# Shaping a nanobody against a Pop8-like protein

The target is a ribonucleases P/MRP subunit Pop8-like domain-containing protein, or possibly one domain of it, from the fungal family Strophariaceae.

Target sequence: MQTTFLKAENFYFRLKVAPPTKNDLAIRKTIADALSQSFGQTSAATFLDILWTSEDGKECVIRVQRGDATKVAAALASWKELPRLSVSNESAFLPSILPTNGGL

Starting nanobody sequence: DVQLVESGGGSVQAGGSLRLSCAASGKLFNVLEKGWFRQAPGKEREGVAAGDVDDGGLYYADSVKGRFTVSLDNAENTVYLQMNSLKPEDTALYYCAAIVKVRVGPIRSQIKFYWGQGTQVTVSS

The predicted pose of the binder on its target:
């Protein structure tokens, strides 16, 4: 095992999305706007990967860098515009957060 | 079509050890994590341990921390699970899994699980 494998640098959020959307670009823009509002325009460029959106558009799972996790959570908690994005679960352990039975 | 094949399951007494292996028949792209899930009779399948393919981070369910070790051999397309200090509650069918990011159209991301057939682990008291 190489030493670079001793520590996780990814972190995951499962988010509720209201009103629903499956559009990754809309979700990405909302998160960037939330980060900009809370932490300034340079924070809008924070690394963000959208891994999954549910069939009904009411949920998504996103990946961020571990060092950004607190910033992202705070930005979303302070975001009061539509669409609302609320953290329903978070973990560094991706299997604990994903739908395993074909997902919604 | 890539297949995952587990080996190394069996029966041991409590306190014993087993090592599971999982080999892939081909290369998977856009893999987020590889790891192990388990399902005991009458229970839902749960994540046990996983490794992040890109940064090498290793993750464990709370119930196995300190006892189980997952490792990845990317050169051999193989993932391992070393299980020590086994308990009767570890009895389950253990599945190897690869978690892959896929696109469904130009603006939607999804995940896909590749599953093995499972290997039985039985821990007697």
């Amino acid at each position: 095992m190489q030493t670079t494998f001793l520590k996780a640098e990814n972190f995951y959020f499962r988010l509720k999305v209201a009103p629903p959307t499956k559009n990754d670009l809309a979700i990405r823009k909302t998160i960037a706007d939330a980060l900009s509002q809370s932490f300034g325009q340079t924070s809008a460029a924070t690394f963000l990967d959208i891994l999954w959106t549910s069939e009904d558009g009411k949920e998504c799972v996103i990946r961020v860098q571990r060092g950004d996790a607190t910033k992202v959570a705070a930005a979303l908690a302070s975001w009061k515009e539509l669409p609302r994005l609320s953290v329903s679960n978070e973990s560094a352990f991706l299997p604990s957060i994903l739908p395993t039975n074909g997902g919604l | 079509d890539v297949q995952l094949v587990e080996s190394g399951g069996g029966s041991v007494q409590a306190g014993g050890s087993l090592r599971l292996s999982c080999a892939a028949s081909g290369k998977l792209f856009n893999v987020l994590e590889k790891g192990w899930f388990r399902q005991a009779p009458g229970k839902e399948r749960e994540g046990v341990a996983a490794g992040d393919v890109d940064d090498g981070g290793l993750y464990y369910a709370d119930s196995v921390k300190g006892r189980f070790t997952v490792s990845l051999d990317n050169a051999e397309n193989t993932v391992y699970l070393q299980m020590n200090s086994l308990k009767p509650e570890d009895t389950a069918l253990y599945y190897c899994a690869a978690i892959v990011k896929v696109r469904v159209g130009p603006i939607r991301s999804q995940i896909k699980f590749y599953w093995g057939q499972g290997t039985q682990v039985t821990v007697s008291s």

The site on the target includes a strand from Asp49 to Thr53, the neighbouring stretch from Lys22 to Leu25, a largely hydrophobic patch from Ala92 to Leu98, and the surface around Asn10 and Tyr12. Numbering is sequential along each chain and follows no antibody scheme.

Every structure, gain, loss and neutral effect here is a computational estimate, with nothing measured. All mutations are in the binder, and each variant is built from and compared with the running best, initially the starting design.

## CDR3 and CDR2 contacts

Problem 1. Binder Ile111 rests against target Leu51, Trp52 and Leu98, while binder Arg103 has no lasting contact. What do Arg103 to Thr and Ile111 to Trp do to predicted affinity?

Solution. They lower it, and no reliable pose emerges. Tryptophan may be too bulky for the space isoleucine fills, though either mutation could be responsible.

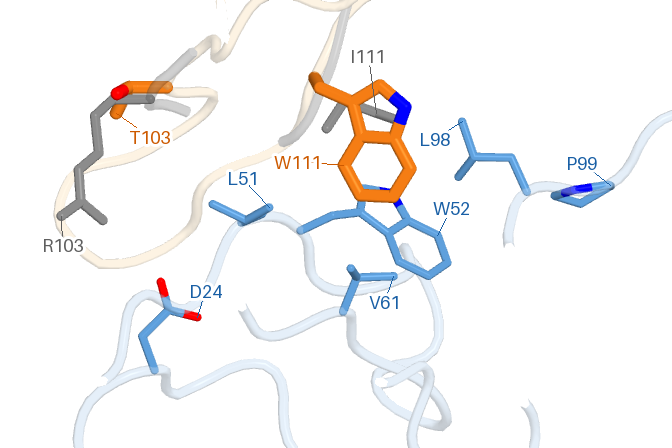
Ile111 to Trp and Arg103 to Thr near target Asp24, Leu51, Trp52 and Leu98, with old side chains gray, new ones orange and target residues blue. Each close-up shows one of several predicted models, with close polar atoms joined by dashes; the discussion ignores those that don't recur across predictions.

Problem 2. Binder Asp52 hydrogen-bonds to target Asn10. How would you describe the impact of Asp52 to Arg on predicted binding?

Solution. Negative, most likely. The new contacts are uncertain, but a long, positive hydrogen-bond donor is probably a poor substitute for a short, negative acceptor.

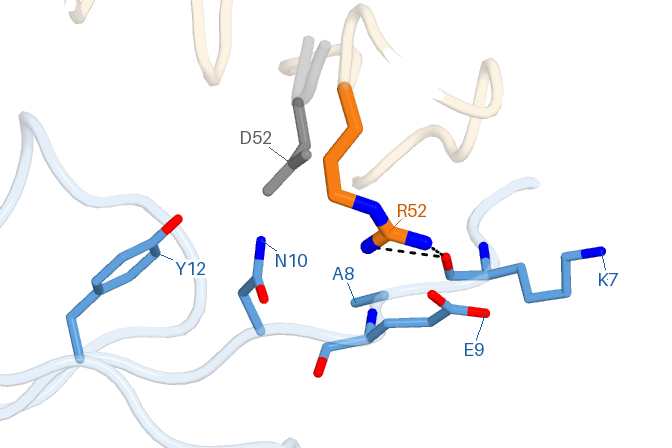
Asp52 to Arg beside target Glu9, Asn10 and Tyr12.

Problem 3. Binder Ile107 touches target Asn23 and shares a backbone hydrogen bond with target Asp24. How does predicted affinity change with Ile107 to Met?

Solution. It holds steady, so isoleucine stays. The pose is uncertain, but a bond between backbones plausibly depends little on the side chain.

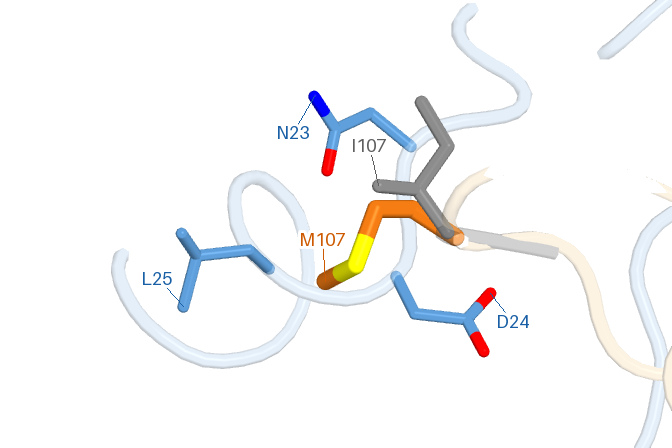
Ile107 to Met beside target Asn23, Asp24 and Leu25.

Problem 4. Binder Asp52 bonds to target Asn10. Binder Arg108 forms a salt bridge with target Glu55 and hydrogen bonds with Thr53 and Ser54, while binder Ser109 bonds to target Asp24 and Thr53. Is predicted binding lower or higher after Asp52 to Trp, Arg108 to Ser and Ser109 to Gly?

Solution. Lower, with no dependable pose. Removing several hydrogen-bonding side chains probably contributes, but their effects cannot be separated.

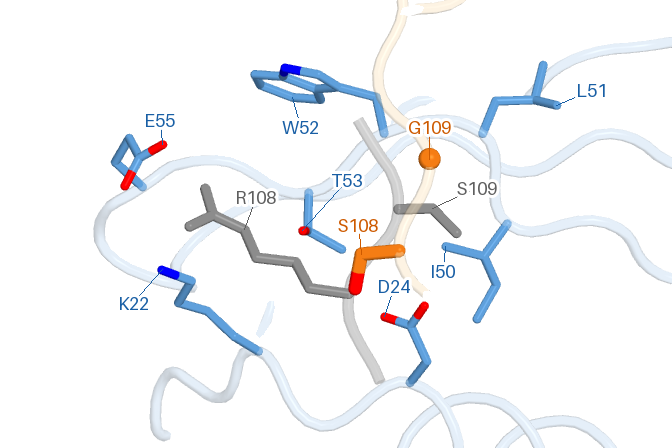
Arg108 to Ser and Ser109 to Gly near target Asp24, Thr53 and Glu55.

Problem 5. Binder Ile107 still contacts target Asn23 and Asp24. What does Ile107 to Ser do to predicted affinity?

Solution. Nothing meaningful, and the running best is unchanged. Serine keeps the backbone bond to target Asp24 and touches Leu25, suggesting that this position does not require a large hydrophobic side chain.

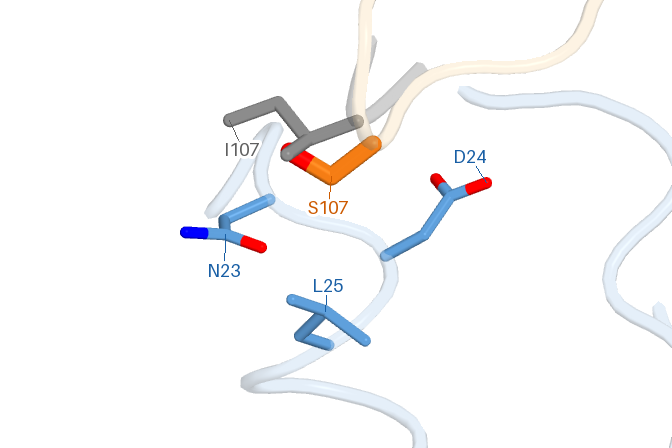
Ile107 to Ser with target Asn23, Asp24 and Leu25.

Problem 6. Binder Gly57 grazes target Ala8, binder Tyr59 lies against target Ala92 and Phe93, and binder Arg108 pairs with target Glu55. What impact do Gly57 to Val, Tyr59 to Trp and Arg108 to Ser have on modelled binding?

Solution. Negative, most likely. The binder cannot be placed reliably, so crowding in CDR2 and the missing salt bridge remain only possible causes.

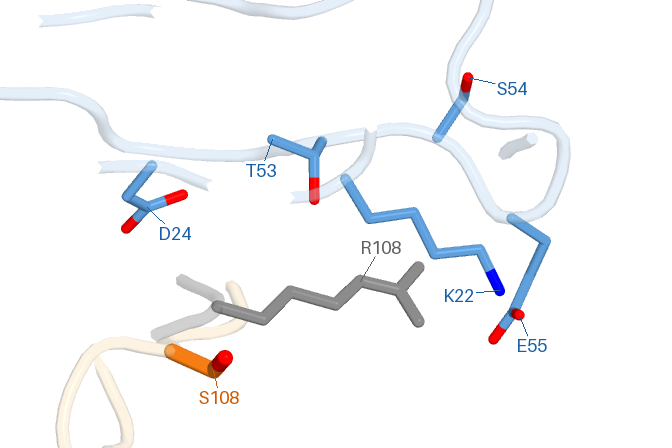
Arg108 to Ser, laid onto the earlier design's pose, near target Lys22, Thr53 and Glu55.

Problem 7. Binder Ile111 sits among target Leu51, Trp52 and Leu98. How does predicted affinity change with Ile111 to Asp alone?

Solution. It falls, leaving the starting design as the running best. No trustworthy pose results, but burying a carboxylate among hydrophobic groups would strip away its water without supplying a charged partner.

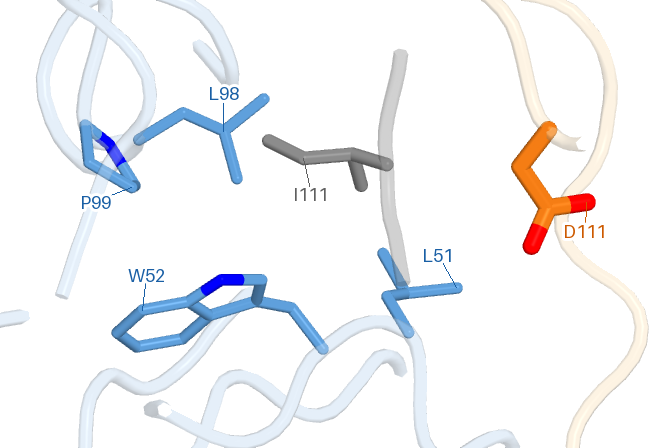
Ile111 to Asp, laid onto the earlier design's pose, among target Leu51, Trp52 and Leu98.

## Around the target's strand and Leu98

Problem 8. Binder Ile107 meets target Asn23 and Asp24, and binder Phe113 touches target Leu98. Is predicted binding lower or higher after Ile107 to Tyr and Phe113 to Trp?

Solution. Higher, and both mutations enter the running best. Tyr107 keeps the backbone bond and leans on target Leu25, while Trp113 reaches target Pro95 as well as Leu98. The larger ring plausibly covers more hydrophobic surface, although this variant isolates neither mutation.

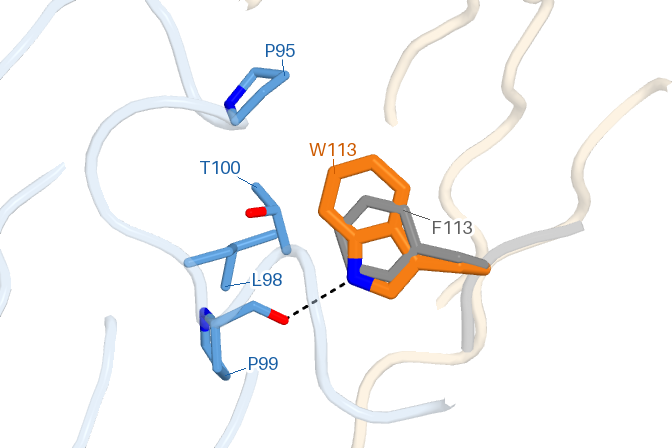
Phe113 to Trp beside target Pro95 and Leu98.

Problem 9. Binder Gln110 hydrogen-bonds to target Trp52 and the backbone of Thr53. What does Gln110 to Leu do to predicted affinity?

Solution. Nothing meaningful, so glutamine stays. Leucine only brushes the target strand. Elsewhere, binder Asp52 gains a salt bridge with target Arg63 and binder Gly56 a backbone bond with target Glu9, perhaps offsetting the lost bonds.

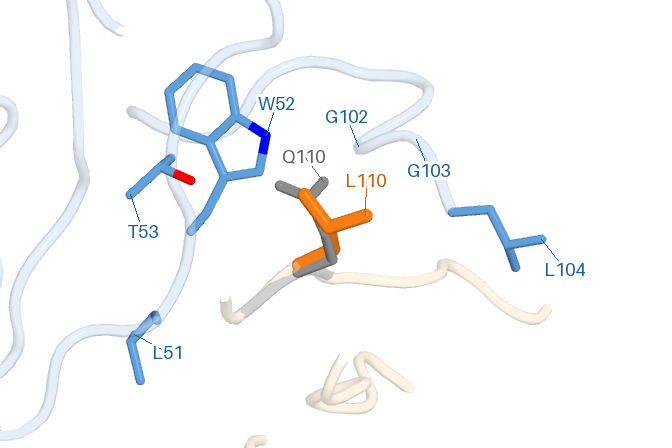
Gln110 to Leu along target Leu51, Trp52 and Thr53.

Problem 10. Binder Tyr59 touches target Phe93, and binder Ile99 nestles against target Leu94, Pro95 and Leu98. How would you describe the impact of Tyr59 to Thr with Ile99 to Leu on predicted binding?

Solution. Strongly negative, most likely, and the pose is unresolved. Losing an aromatic ring, shifting a side-chain branch, or both may spoil the fit to the hydrophobic patch.

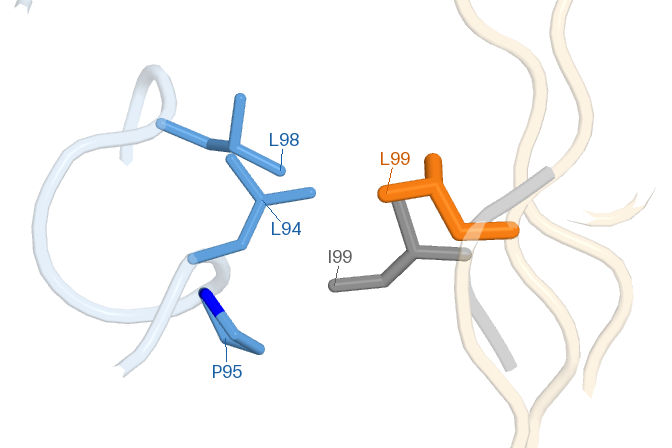
Ile99 to Leu facing target Leu94, Pro95 and Leu98.

Problem 11. Binder Tyr107 bonds through its backbone to target Asp24 and rests on Leu25. How does predicted affinity change with Tyr107 to Trp?

Solution. It holds steady, and tyrosine stays. Tryptophan makes the same contacts, while binder Arg108 loses its bond to target Ser54 and its packing against Glu55. Extra ring area seems to offer little here.

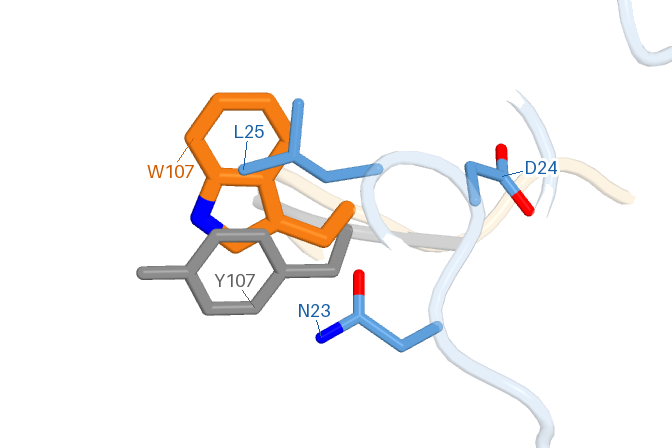
Tyr107 to Trp beside target Asp24 and Leu25.

Problem 12. Binder Asp52 now bonds to target Asn10 and Tyr12, binder Tyr107 meets target Asp24 and Leu25, and binder Ile111 contacts target Leu51, Trp52 and Leu98. Is predicted binding lower or higher after Asp52 to Ser, Tyr107 to Ser and Ile111 to Gly?

Solution. Far lower, with no reliable pose. Since serine is tolerated at position 107 in Problem 5, suspicion falls on the lost carboxylate and the hollow left by glycine.

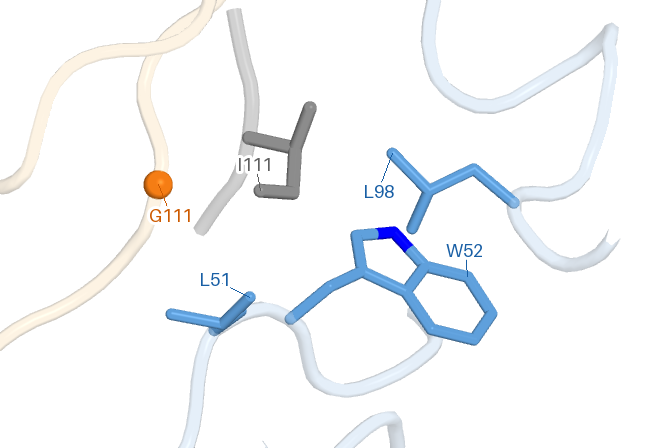
Ile111 to Gly among target Leu51, Trp52 and Leu98.

## CDR1 and the patch around target Leu94

Problem 13. Binder Glu33 bonds to target Tyr12 and touches Leu94. Binder Arg108 pairs with target Glu55 but lies near the target's positive Lys22, and binder Lys112 has no stable contact. What do Glu33 to Phe, Arg108 to His and Lys112 to Tyr do to predicted affinity?

Solution. They raise it, and all three are carried forward. Phe33 fits against target Tyr12, Phe93, Leu94 and Pro95. His108 gives up the salt bridge but touches target Lys22 and bonds to Thr53, while Tyr112 finds no steady partner. Binder Asp54 and Asp55 gain bonds to target Asn10, though a few contacts elsewhere disappear. Aromatic packing and reduced charge repulsion are both plausible contributors.

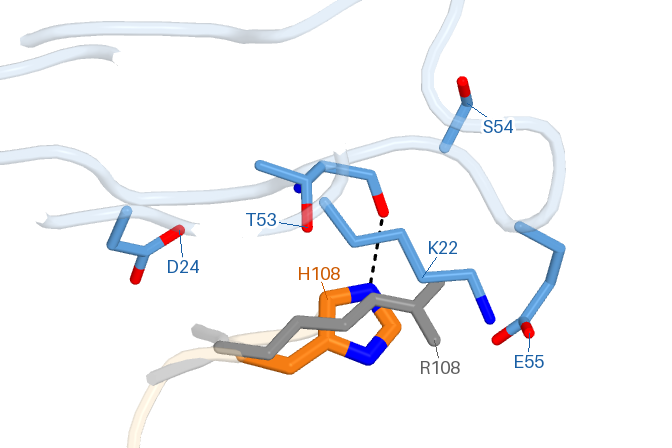
Arg108 to His near target Lys22, Thr53 and Glu55.

Problem 14. Binder Leu32 touches both target Leu51 and Leu94. How would you describe the impact of Leu32 to Ser on modelled binding?

Solution. Strongly negative, most likely. No dependable pose emerges, but small, polar serine probably cannot replace a hydrophobic bridge between the target's strand and helix.

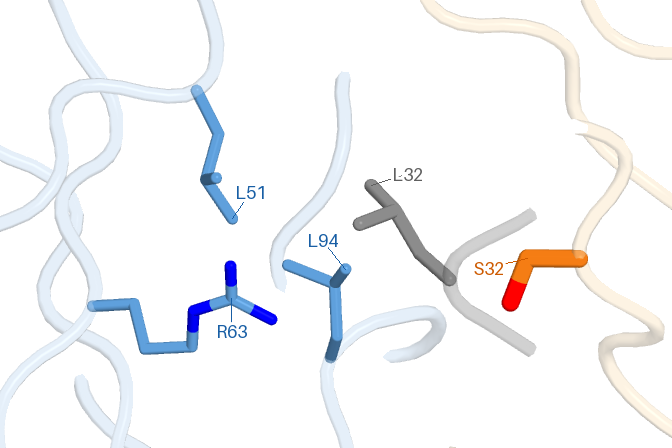
Leu32 to Ser, laid onto the earlier design's pose, near target Leu51, Arg63 and Leu94.

Problem 15. Binder Tyr107 contacts target Asp24 and Leu25, and binder Trp113 covers target Pro95 and Leu98. How does predicted affinity change with Tyr107 to Thr and Trp113 to Phe?

Solution. It falls sharply. Thr107 touches target Leu25 but lacks the backbone bond to Asp24, Phe113 reaches only target Leu98, and binder His108 leaves target Lys22. Together with Problem 8, this suggests a preference for tryptophan at 113, but the missing backbone bond may matter too.

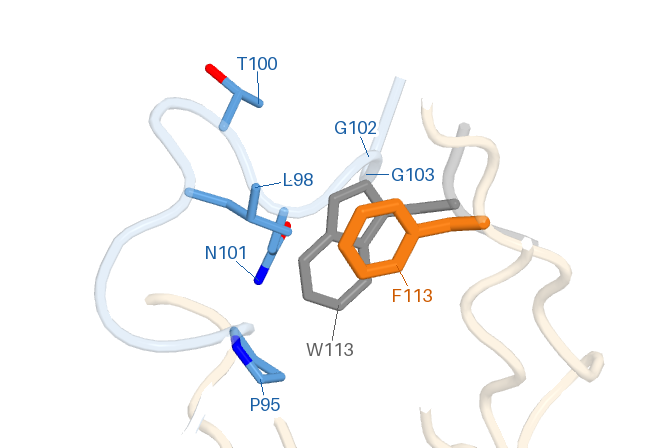
Trp113 to Phe near target Pro95, Leu98 and Thr100.

Problem 16. Binder Phe33 contacts target Tyr12 and Phe93 through Pro95, binder Gly56 skims target Lys7, and binder Ile99 touches target Pro95 and Leu98. Is predicted binding lower or higher after Phe33 to Ile, Gly56 to Phe and Ile99 to Lys?

Solution. Much lower, and the binder's placement is uncertain. A lost ring, added bulk in CDR2 and a charge against hydrophobic surface could each contribute.

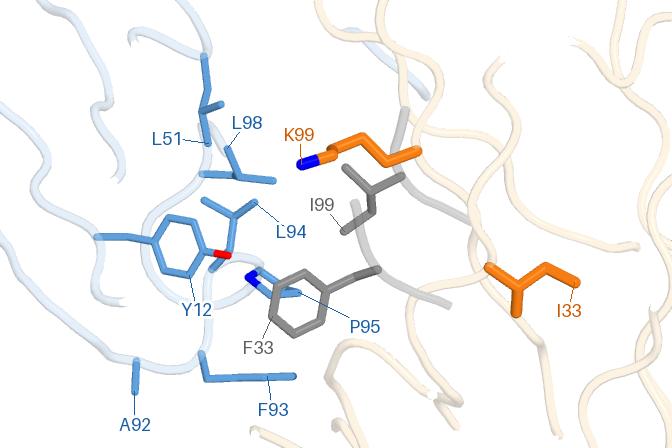
Phe33 to Ile and Ile99 to Lys, laid onto the earlier design's pose, near target Tyr12, Pro95 and Leu98.

Problem 17. Binder Phe33 lies against target Tyr12, Phe93, Leu94 and Pro95. What does Phe33 to Leu alone do to predicted affinity?

Solution. It lowers it. Leucine retains target Phe93 and Pro95 but misses Tyr12 and Leu94. Hydrophobicity alone appears insufficient, and the ring's breadth probably lets it span the patch.

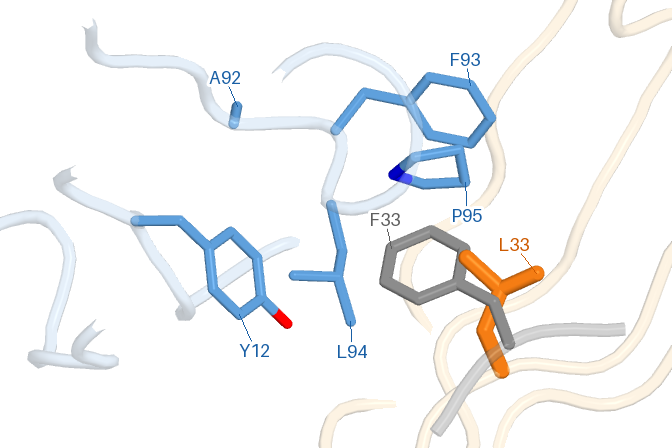
Phe33 to Leu facing target Tyr12, Phe93, Leu94 and Pro95.

## The CDR2 and CDR3 flanks

Problem 18. Binder Gly57 now has no consistent contact, and binder Tyr107 meets target Asp24 and Leu25. What impact do Gly57 to Trp and Tyr107 to Gln have on predicted binding?

Solution. Negative, most likely. Trp57 reaches target Ala8 and Glu9, and Gln107 keeps the old contacts while adding target Asn23. However, binder Phe33 loses target Tyr12 and Leu94, and binder Ala50 loses target Phe93. Although binder Phe37 regains target Pro95, the added contacts may come at the expense of more useful packing.

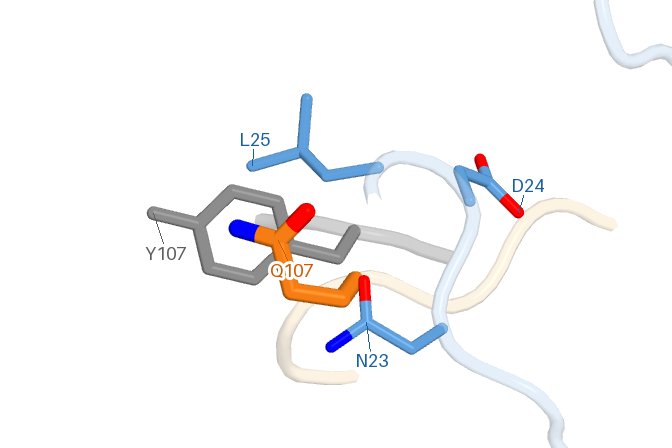
Tyr107 to Gln beside target Asn23, Asp24 and Leu25.

Problem 19. Binder Val104 makes no sustained contact with the target. How does predicted affinity change with Val104 to Pro?

Solution. It rises, and proline joins the running best. Pro104 also lacks a steady contact, but binder Arg103 gains a salt bridge with target Asp24, and binder Ser109 bonds to the backbone of target Ile50 and touches Leu51. Proline restricts backbone rotation, so it may hold CDR3 in a shape that presents its neighbours better.

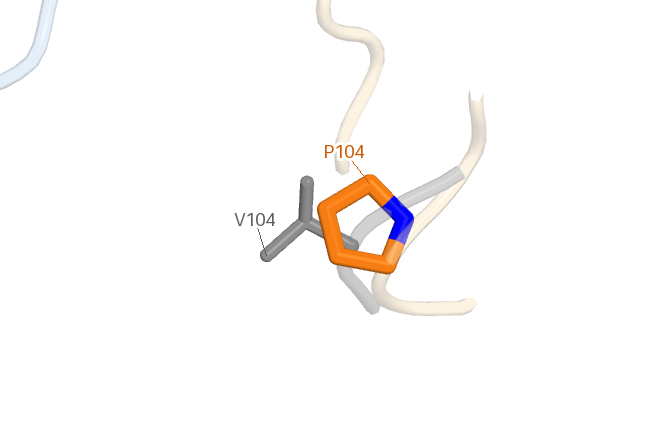
Val104 to Pro, with no target residue close enough to be drawn.

## The whole interface

The overall best design carries Glu33 to Phe, Val104 to Pro, Ile107 to Tyr, Arg108 to His, Lys112 to Tyr and Phe113 to Trp. It is predicted to bind far better than the starting design, with moderate confidence in the modelled interface.

Final sequence: DVQLVESGGGSVQAGGSLRLSCAASGKLFNVLFKGWFRQAPGKEREGVAAGDVDDGGLYYADSVKGRFTVSLDNAENTVYLQMNSLKPEDTALYYCAAIVKVRPGPYHSQIYWYWGQGTQVTVSS

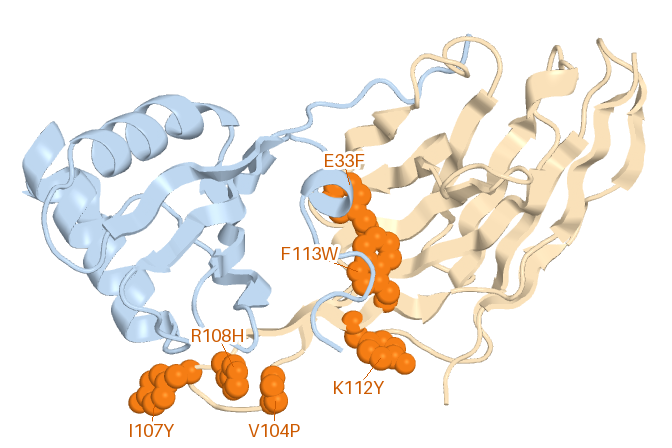
The final complex, with the target pale blue, the binder pale orange and side chains that differ from the start as orange spheres.

The predictions favor a binder that covers the target's Leu51 and its Phe93 to Leu98 patch with closely fitting hydrophobic side chains. Single mutations support the binder's Leu32, aromatic Phe33 and aliphatic Ile111. Support for its Tyr59, Ile99 and Trp113 comes from combined mutations and is less direct.

Around that core, the predictions favor binder Asp52 facing target Asn10 and Tyr12, and proline at binder position 104, apparently to shape CDR3. That loop bonds through binder Ser109 to target Asp24 and Thr53, and through the backbone of position 107 to target Asp24. Position 107 accepts varied side chains, and position 110 tolerates leucine.

The changes to avoid, according to these predictions, are charged or small polar residues in the hydrophobic core, arginine at binder position 52, a smaller aliphatic residue in place of Phe33, and probably bulk at the rim that disturbs the central packing.